Mutating a minibinder against a GIY-YIG domain-containing protein

The target is a GIY-YIG domain-containing protein from Clavicipitaceae.

Target sequence: MFNNIPLNQIYTNINELSIICLIKKNLTKQIGIYSIVNNNDGKMYIGSSMNLAKRILEHINNKQSNIYLQNAISKYKLENFTLYNLEFLYTDNNLSKTELNIQLIEMEQKYLDLFDNKYNINPTAGKSRIGAKHTEATRELMSKVRQENP

Starting binder sequence: SPSLEFRLNVRAFQLLPASMVLLNRYGKKKLSPEEYERKEKELLRRFKKLIDEIKEEVKKSKGEEREKLEEVERQLERFKRVMEREFRRAARRR

Predicted complex (target, then binder):
Amino acid sequence: MFNNIPLNQIYTNINELSIICLIKKNLTKQIGIYSIVNNNDGKMYIGSSMNLAKRILEHINNKQSNIYLQNAISKYKLENFTLYNLEFLYTDNNLSKTELNIQLIEMEQKYLDLFDNKYNINPTAGKSRIGAKHTEATRELMSKVRQENP
Amino acid sequence: SPSLEFRLNVRAFQLLPASMVLLNRYGKKKLSPEEYERKEKELLRRFKKLIDEIKEEVKKSKGEEREKLEEVERQLERFKRVMEREFRRAARRR
């Protein structure tokens, strides 16, 4: 099995509880770019998160995921998907959460631009969340920014 | 312009899913043994080419950058050996 191959932290058989536990153990509080790839045809979903474990588990549990990815998981079964961690963003003591998120979106965009065979709906990073719910804190931040920059 | 780490990640990422797709298609009997062998050889050639390119970048590098590149080289060589083993196992099963 390939689950302990250290290059980019690759996880196969992501339906298995032991693998899910490894994802939680290794990726909690990690920031970066990931890809969930269909082993049948190489079609992929590319995403980014400030908490990789949380986001990947949302896809595994079909919560706030991507409709095309979820349709493929239903058809091909989760055991035929592989998780790749493409790149990690390490925190910098001088960057705010907003600045880190901007860097993360820029990183994600680089990978989105390179691959065509994707489940991603929106080719622009940060816009692929149209089906996802924004938190109230996010809406408040956006309103605050507009008022401070009329 | 893309960093060296970014270019290596893209090259490695292209090889890893391609290897899994090859194993999956052969296991599902969508490839003849001859087609499988040809695709296996091409994938292993691409692994070797990437590893050789990393070795050249190691020669040009120093300090922390060199250490990072040497670790990438070791990990990719390890992954290539794992894939060689899995390709052989798949060939024997069929």

All structures and binding effects described here are predicted by computation, not measured at the bench.

Round 1. Is binding preserved when N9S and F13L are made in the starting binder, which is the reference until a variant betters it?

Result: No, predicted binding is reduced. In the reference, F13 on the binder's first helix lies against target S35, V37, M44, Y84, L86 and F115, a largely hydrophobic patch, while binder N9 grazes target N8, L86 and Y111. The variant cannot be placed reliably on the target. Leucine may cover the patch less fully than an aromatic ring, but N9S could also contribute.

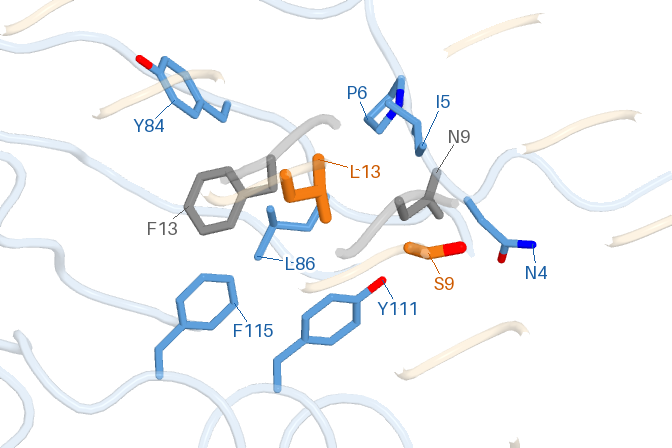
F13L and N9S near target Y84, L86, Y111 and F115, with old side chains gray, new ones orange and target residues blue. In every panel, a dashed line is a polar contact in that particular model; the text goes by what most predictions agree on, which may be fewer bonds.

Round 2. Is N9V with V21L a favourable change for binding the target?

Result: No, it is predicted to be strongly unfavourable. Binder V21, also on the first helix, brushes the target's N38 to G42 stretch, and the variant has no dependable binding position. Leucine might crowd that polar stretch, or valine might lack a useful amide at position 9, but the contacts cannot settle it.

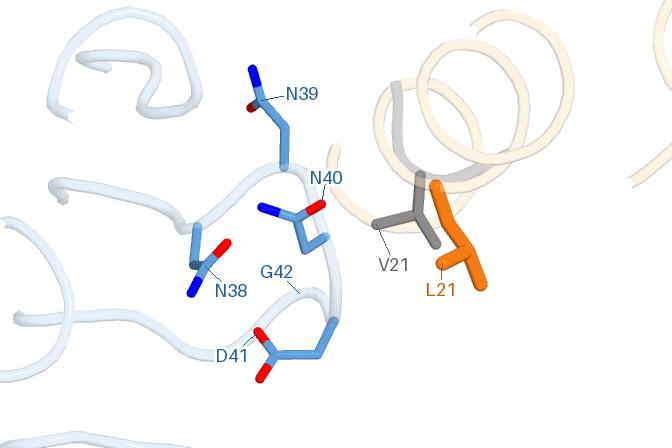
V21L beside target N38, N39, N40, D41 and G42.

Round 3. What is the binding consequence of R78H?

Result: Essentially unaltered binding is predicted, and the reference stays. R78, on the binder's third helix, rests against target P6. Histidine makes no lasting contact, and binder Q75 also lets go of that proline, suggesting that these contacts contribute little.

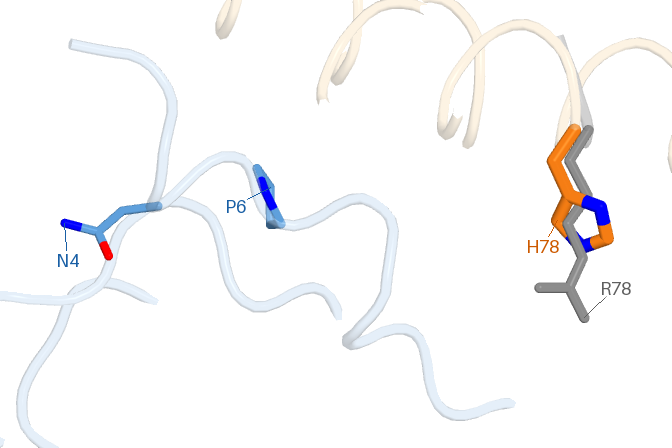
R78H near target N4 and P6.

Round 4. Plainly, does Q14D with N24R help or harm binding?

Result: It harms predicted binding severely. In the reference, binder Q14 leans on target F115 and binder N24 on target N39 and N40; the variant yields no trustworthy placement. A negative charge beside a hydrophobic ring could be costly, as could a long arginine against the loop, but neither is tested alone.

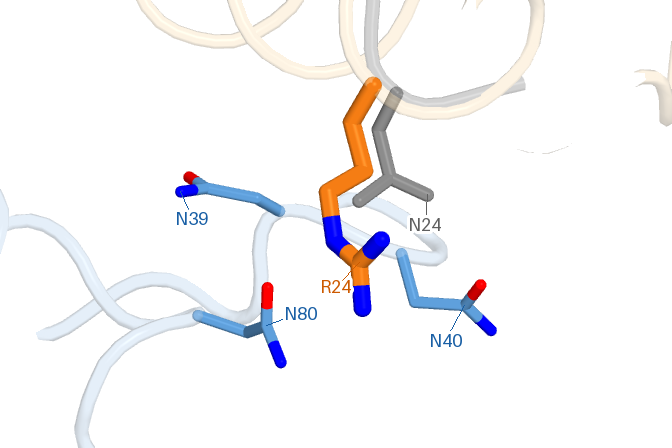
N24R near target N39, N40 and N80, with the variant overlaid on the earlier design's pose.

Round 5. Is binding to the target preserved in the P17V variant?

Result: Preserved and greatly improved, by prediction, so this becomes the reference. Valine meets target V37 and Y84 just as proline does, and binder N24 gains a hydrogen bond to target N80. Proline lacks the backbone NH that a helix uses for hydrogen bonding, so valine plausibly regularises the first helix while still offering a hydrophobic surface.

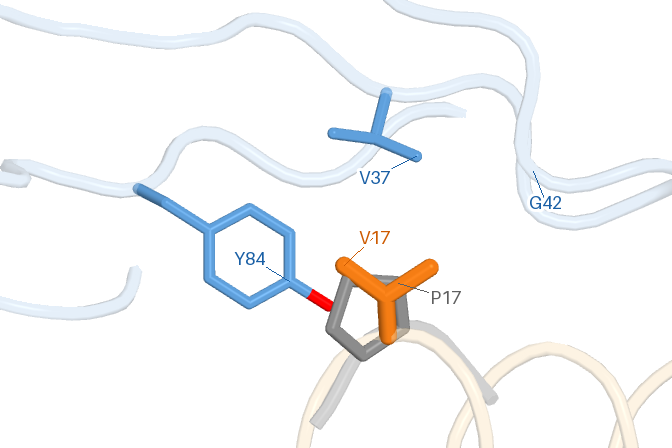
P17V beside target V37, G42 and Y84.

Round 6. Could you say whether V21P is a favourable change?

Result: It is highly unfavourable for predicted binding. Binder V21 now sits against target N39, which proline only skims. Binder V17 loses target Y84, and the hydrogen bonds from binder N24 to target N80 and binder K28 to target N40 disappear. Losses on both sides of the mutation suggest that proline distorts the helix.

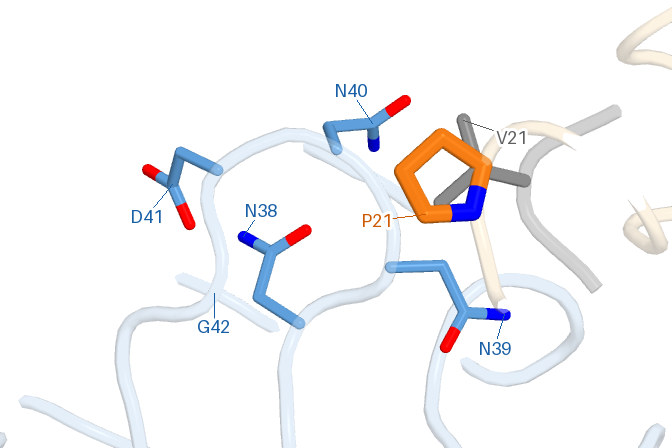
V21P beside the target stretch from N38 to G42.

Round 7. What do F13I, F79L and E86M together mean for binding?

Result: Reduced binding is predicted. Binder I13 retains only target L86 and F115 from the hydrophobic patch. On the third helix, F79 contacts target I5, L7 and I10, whereas leucine just grazes I10. E86M gives up target M1 and F2, and binder M20 also loses target F2. The missing ring at position 13 is a plausible cause, though the effects are entangled.

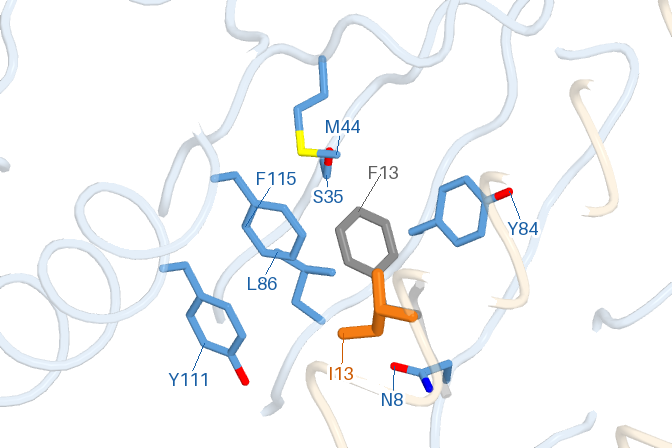
F13I among target S35, M44, Y84, L86 and F115.

Round 8. Does P2L with F79Q help or harm binding?

Result: It helps predicted binding, and both mutations join P17V in the reference. In the binder's opening loop, P2 has no stable partner, but leucine reaches target K110, perhaps using the lysine's hydrocarbon stem. F79Q surrenders target I5, L7 and I10, so that packing appears dispensable here. Neither mutation can be credited separately.

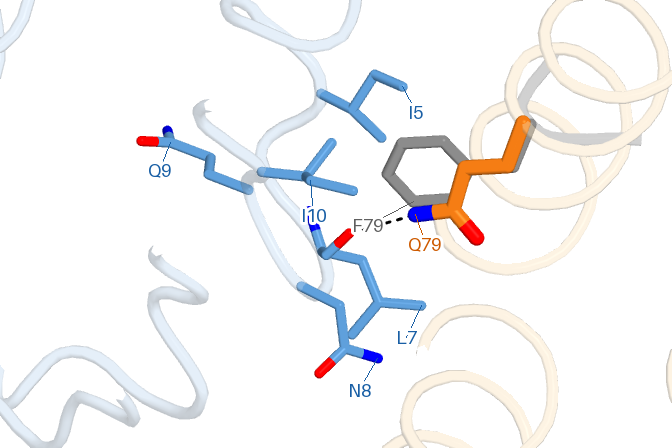
F79Q near target I5, L7 and I10.

Round 9. Does the R78E variant preserve binding?

Result: Yes, predicted binding is essentially preserved, and the reference stays. Binder R78 only brushes target I5, and glutamate has no consistent contact. Tolerance of a reversed charge suggests that this position is peripheral.

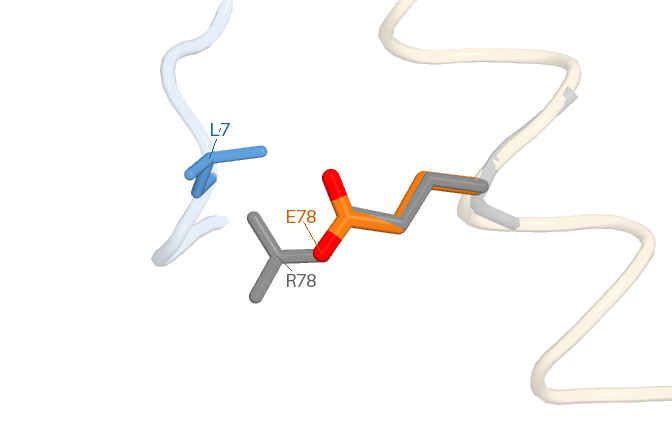
R78E near target L7, with the old binder overlaid on the new pose.

Round 10. Would V21A with M83Q be a favourable change?

Result: No, the prediction is unfavourable. Alanine scarcely reaches target N39, on which binder V21 rests, and binder M20 moves from target T12 to N39. Binder position 83 has no regular target partner before or after. The shortened side chain at 21 may be responsible, although M83Q could act within the binder's own fold.

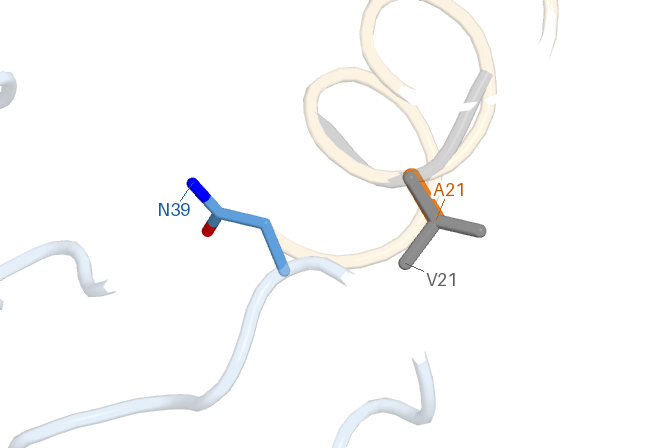
V21A beside target N39, with the old binder overlaid on the new pose.

Round 11. How would you summarise the effect of F6K, M20H and V82W on binding?

Result: Predicted binding is about unaltered, so none is kept. The binder shifts, and F6K trades packing against target K110, Y111 and L114 for a salt bridge with target E87. M20H exchanges target T12 for a hydrogen bond to target Y84. Binder position 82, previously unengaged, reaches target I10 and T12 as tryptophan, and binder V10 gains target F115. Gains and losses may cancel.

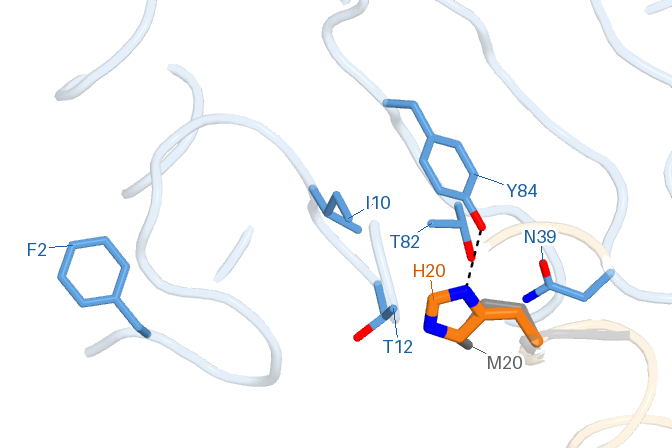
M20H near target T12, N39, T82 and Y84.

Round 12. Is R89Y a help or a harm to binding?

Result: Neither, really, according to the prediction, and it is not adopted. Neither arginine nor tyrosine at this third-helix position engages the target steadily, which probably explains the indifference.

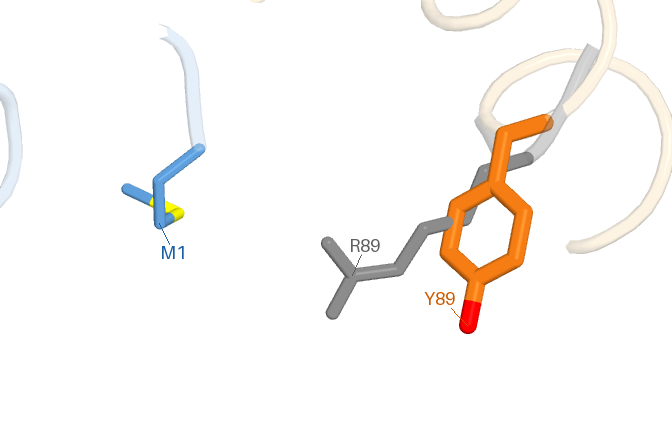
R89Y shown with target M1.

Round 13. Is binding preserved with F6I, V17A and Q75F?

Result: No, predicted binding is sharply reduced. F6I leaves only a glancing contact with target K110 where phenylalanine covers K110, Y111 and L114, and V17A barely reaches target V37 and Y84. Q75F keeps target P6 and adds Q9 and I10, while binder L2 gains target L114 and binder V10 gains target F115. These additions apparently cannot offset thinner packing at positions 6 and 17, though no mutation is isolated.

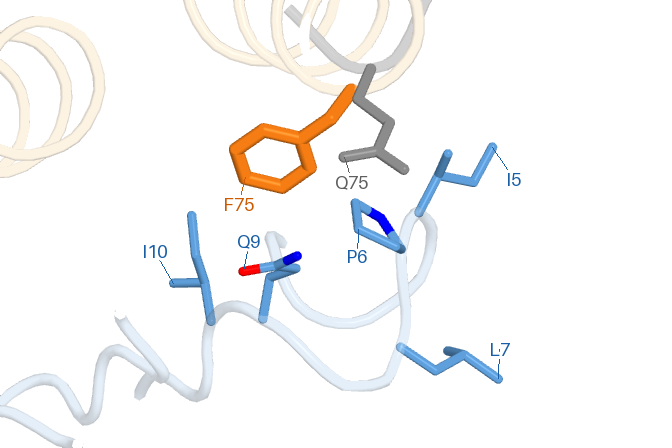
Q75F near target P6, Q9 and I10.

Round 14. Is the pairing of L2M and R78A favourable for binding?

Result: It is predicted to be neutral, and the reference stays. L2M swaps packing against target K110 for a light touch on L114, R78A loses a faint contact with target I5, and binder M20 leaves target T12. None of these contacts seems decisive.

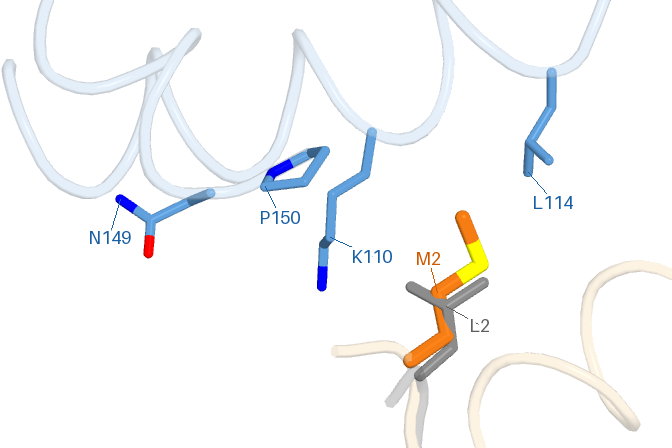
L2M near target K110 and L114.

Round 15. What consequence does F13Y have for binding?

Result: Binding is computed to be roughly unaltered, so F13 remains. Tyrosine keeps target M44, Y84, L86 and F115, loses V37 and forms a hydrogen bond to S35. The shared aromatic ring probably does most of the work, with the target serine accommodating the added hydroxyl.

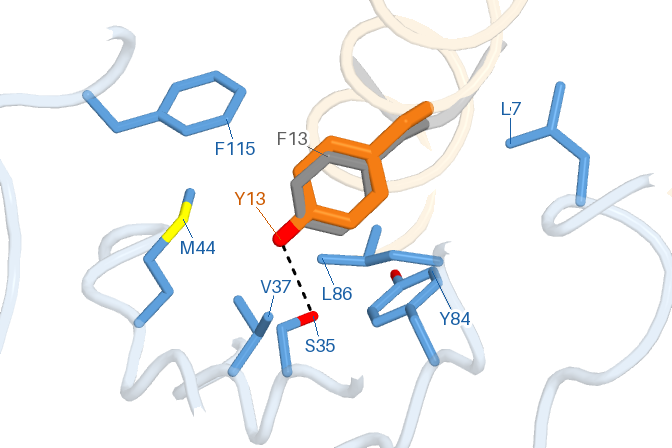
F13Y among target S35, V37, M44, Y84, L86 and F115.

Round 16. Put plainly, do F13I, Q14M and E86M help or harm?

Result: They harm predicted binding greatly. The binder shifts, and its I13 holds only target L86 out of the whole patch. Q14M loosens the contact with target F115, while binder position 86 has no steady partner either way. This again suggests that a short, branched side chain cannot replace the ring, although the other mutations may share the blame.

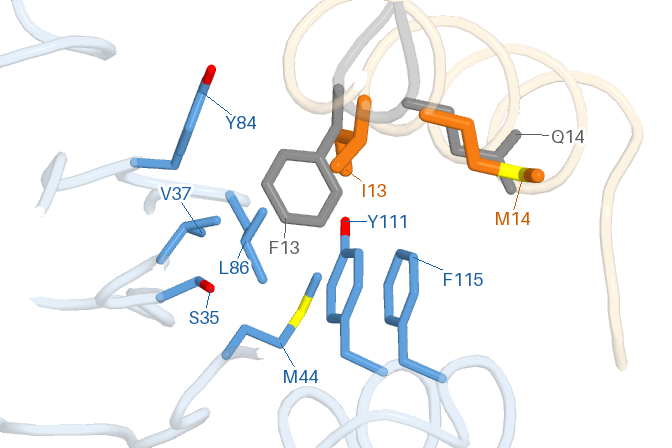
F13I and Q14M near target M44, Y84, L86 and F115.

Round 17. Does binding hold up in the variant carrying V17S, K28R and Q75R?

Result: No, it is predicted to be reduced. Small, polar serine only skims target V37 and Y84, against which valine fits. K28R keeps the hydrogen bond to target N40, and Q75R trades target P6 for a slight touch on Q9. Binder N24 loses its packing against target N40, while binder E86 gains a hydrogen bond to the target M1 backbone. Poorer filling at position 17 is a likely but unproven cause.

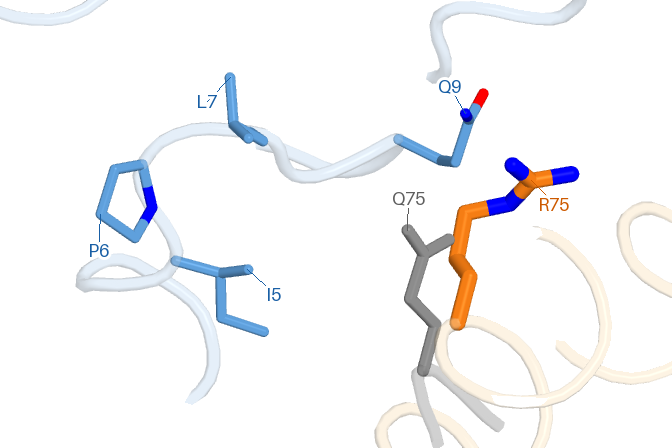
Q75R near target P6, L7 and Q9.

Round 18. Could you say whether F6M, M20R and Q75N make a favourable combination?

Result: Yes, predicted binding improves, and all three enter the reference. The binder shifts, with M6 keeping target K110 and Y111 while binder L2 takes over target L114. M20R moves from target T12 to N39, which binder V21 releases. Q75N replaces packing against target P6 with a hydrogen bond to the target L7 backbone. Binder N9 also gains a hydrogen bond to the target L86 backbone, and binder V10 reaches target F115. The new seating may explain the gain, which cannot be assigned to one mutation.

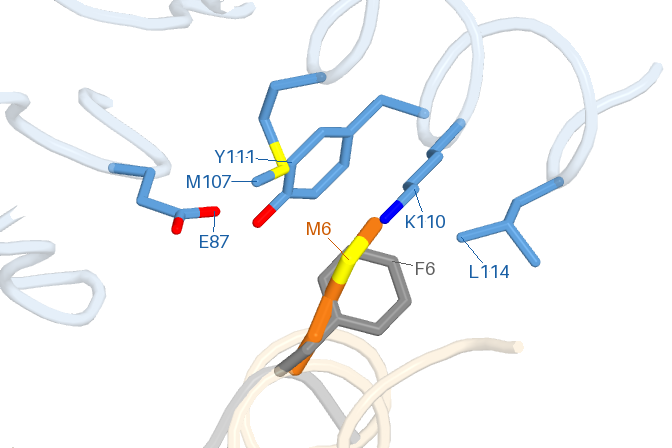
F6M near target K110, Y111 and L114.

The best design overall comes from round 18. It carries P2L, F6M, P17V, M20R, Q75N and F79Q, has a confidently modelled interface, and is predicted to bind far better than the starting binder.

Final binder sequence: SLSLEMRLNVRAFQLLVASRVLLNRYGKKKLSPEEYERKEKELLRRFKKLIDEIKEEVKKSKGEEREKLEEVERNLERQKRVMEREFRRAARRR

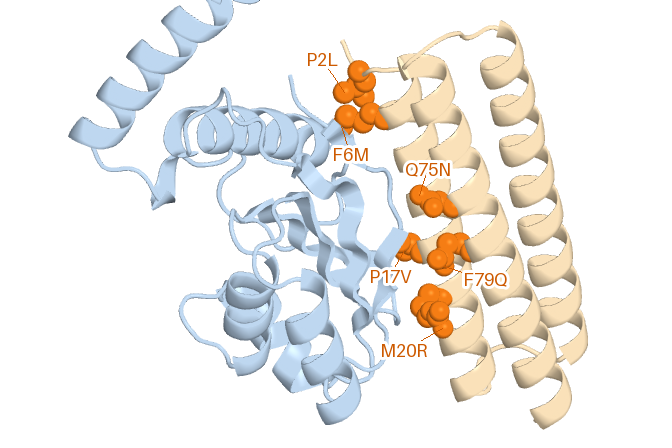
The whole final complex, with the target pale blue, the binder pale orange and side chains that differ from the start as orange spheres.

For this target, the predictions favour an interface carried by the binder's first helix. At its centre they favour an aromatic ring, phenylalanine or tyrosine, at position 13 against target M44, Y84, L86 and F115, and valine at 17 against target V37 and Y84. Hydrophobic side chains at binder positions 2, 6 and 10 cover target K110, Y111, L114 and F115 in the best design, although lysine at 6 is tolerated in one combination.

Around that centre, the favoured residues are polar. Binder N9 and N75 offer amides to the target backbone, binder Q14 lies against target F115, and binder R20, N24 and K28 engage the target loops bearing N39, N40 and N80. Support for these comes from contacts and combined mutations, so it is less direct. Binder positions 78 and 89 appear permissive.

The predictions disfavour proline at binder positions 17 and 21. With less certainty, because the mutations come in groups, they also disfavour leucine or isoleucine at 13, alanine or serine at 17, and the tested replacements of binder N9, Q14, V21 and N24.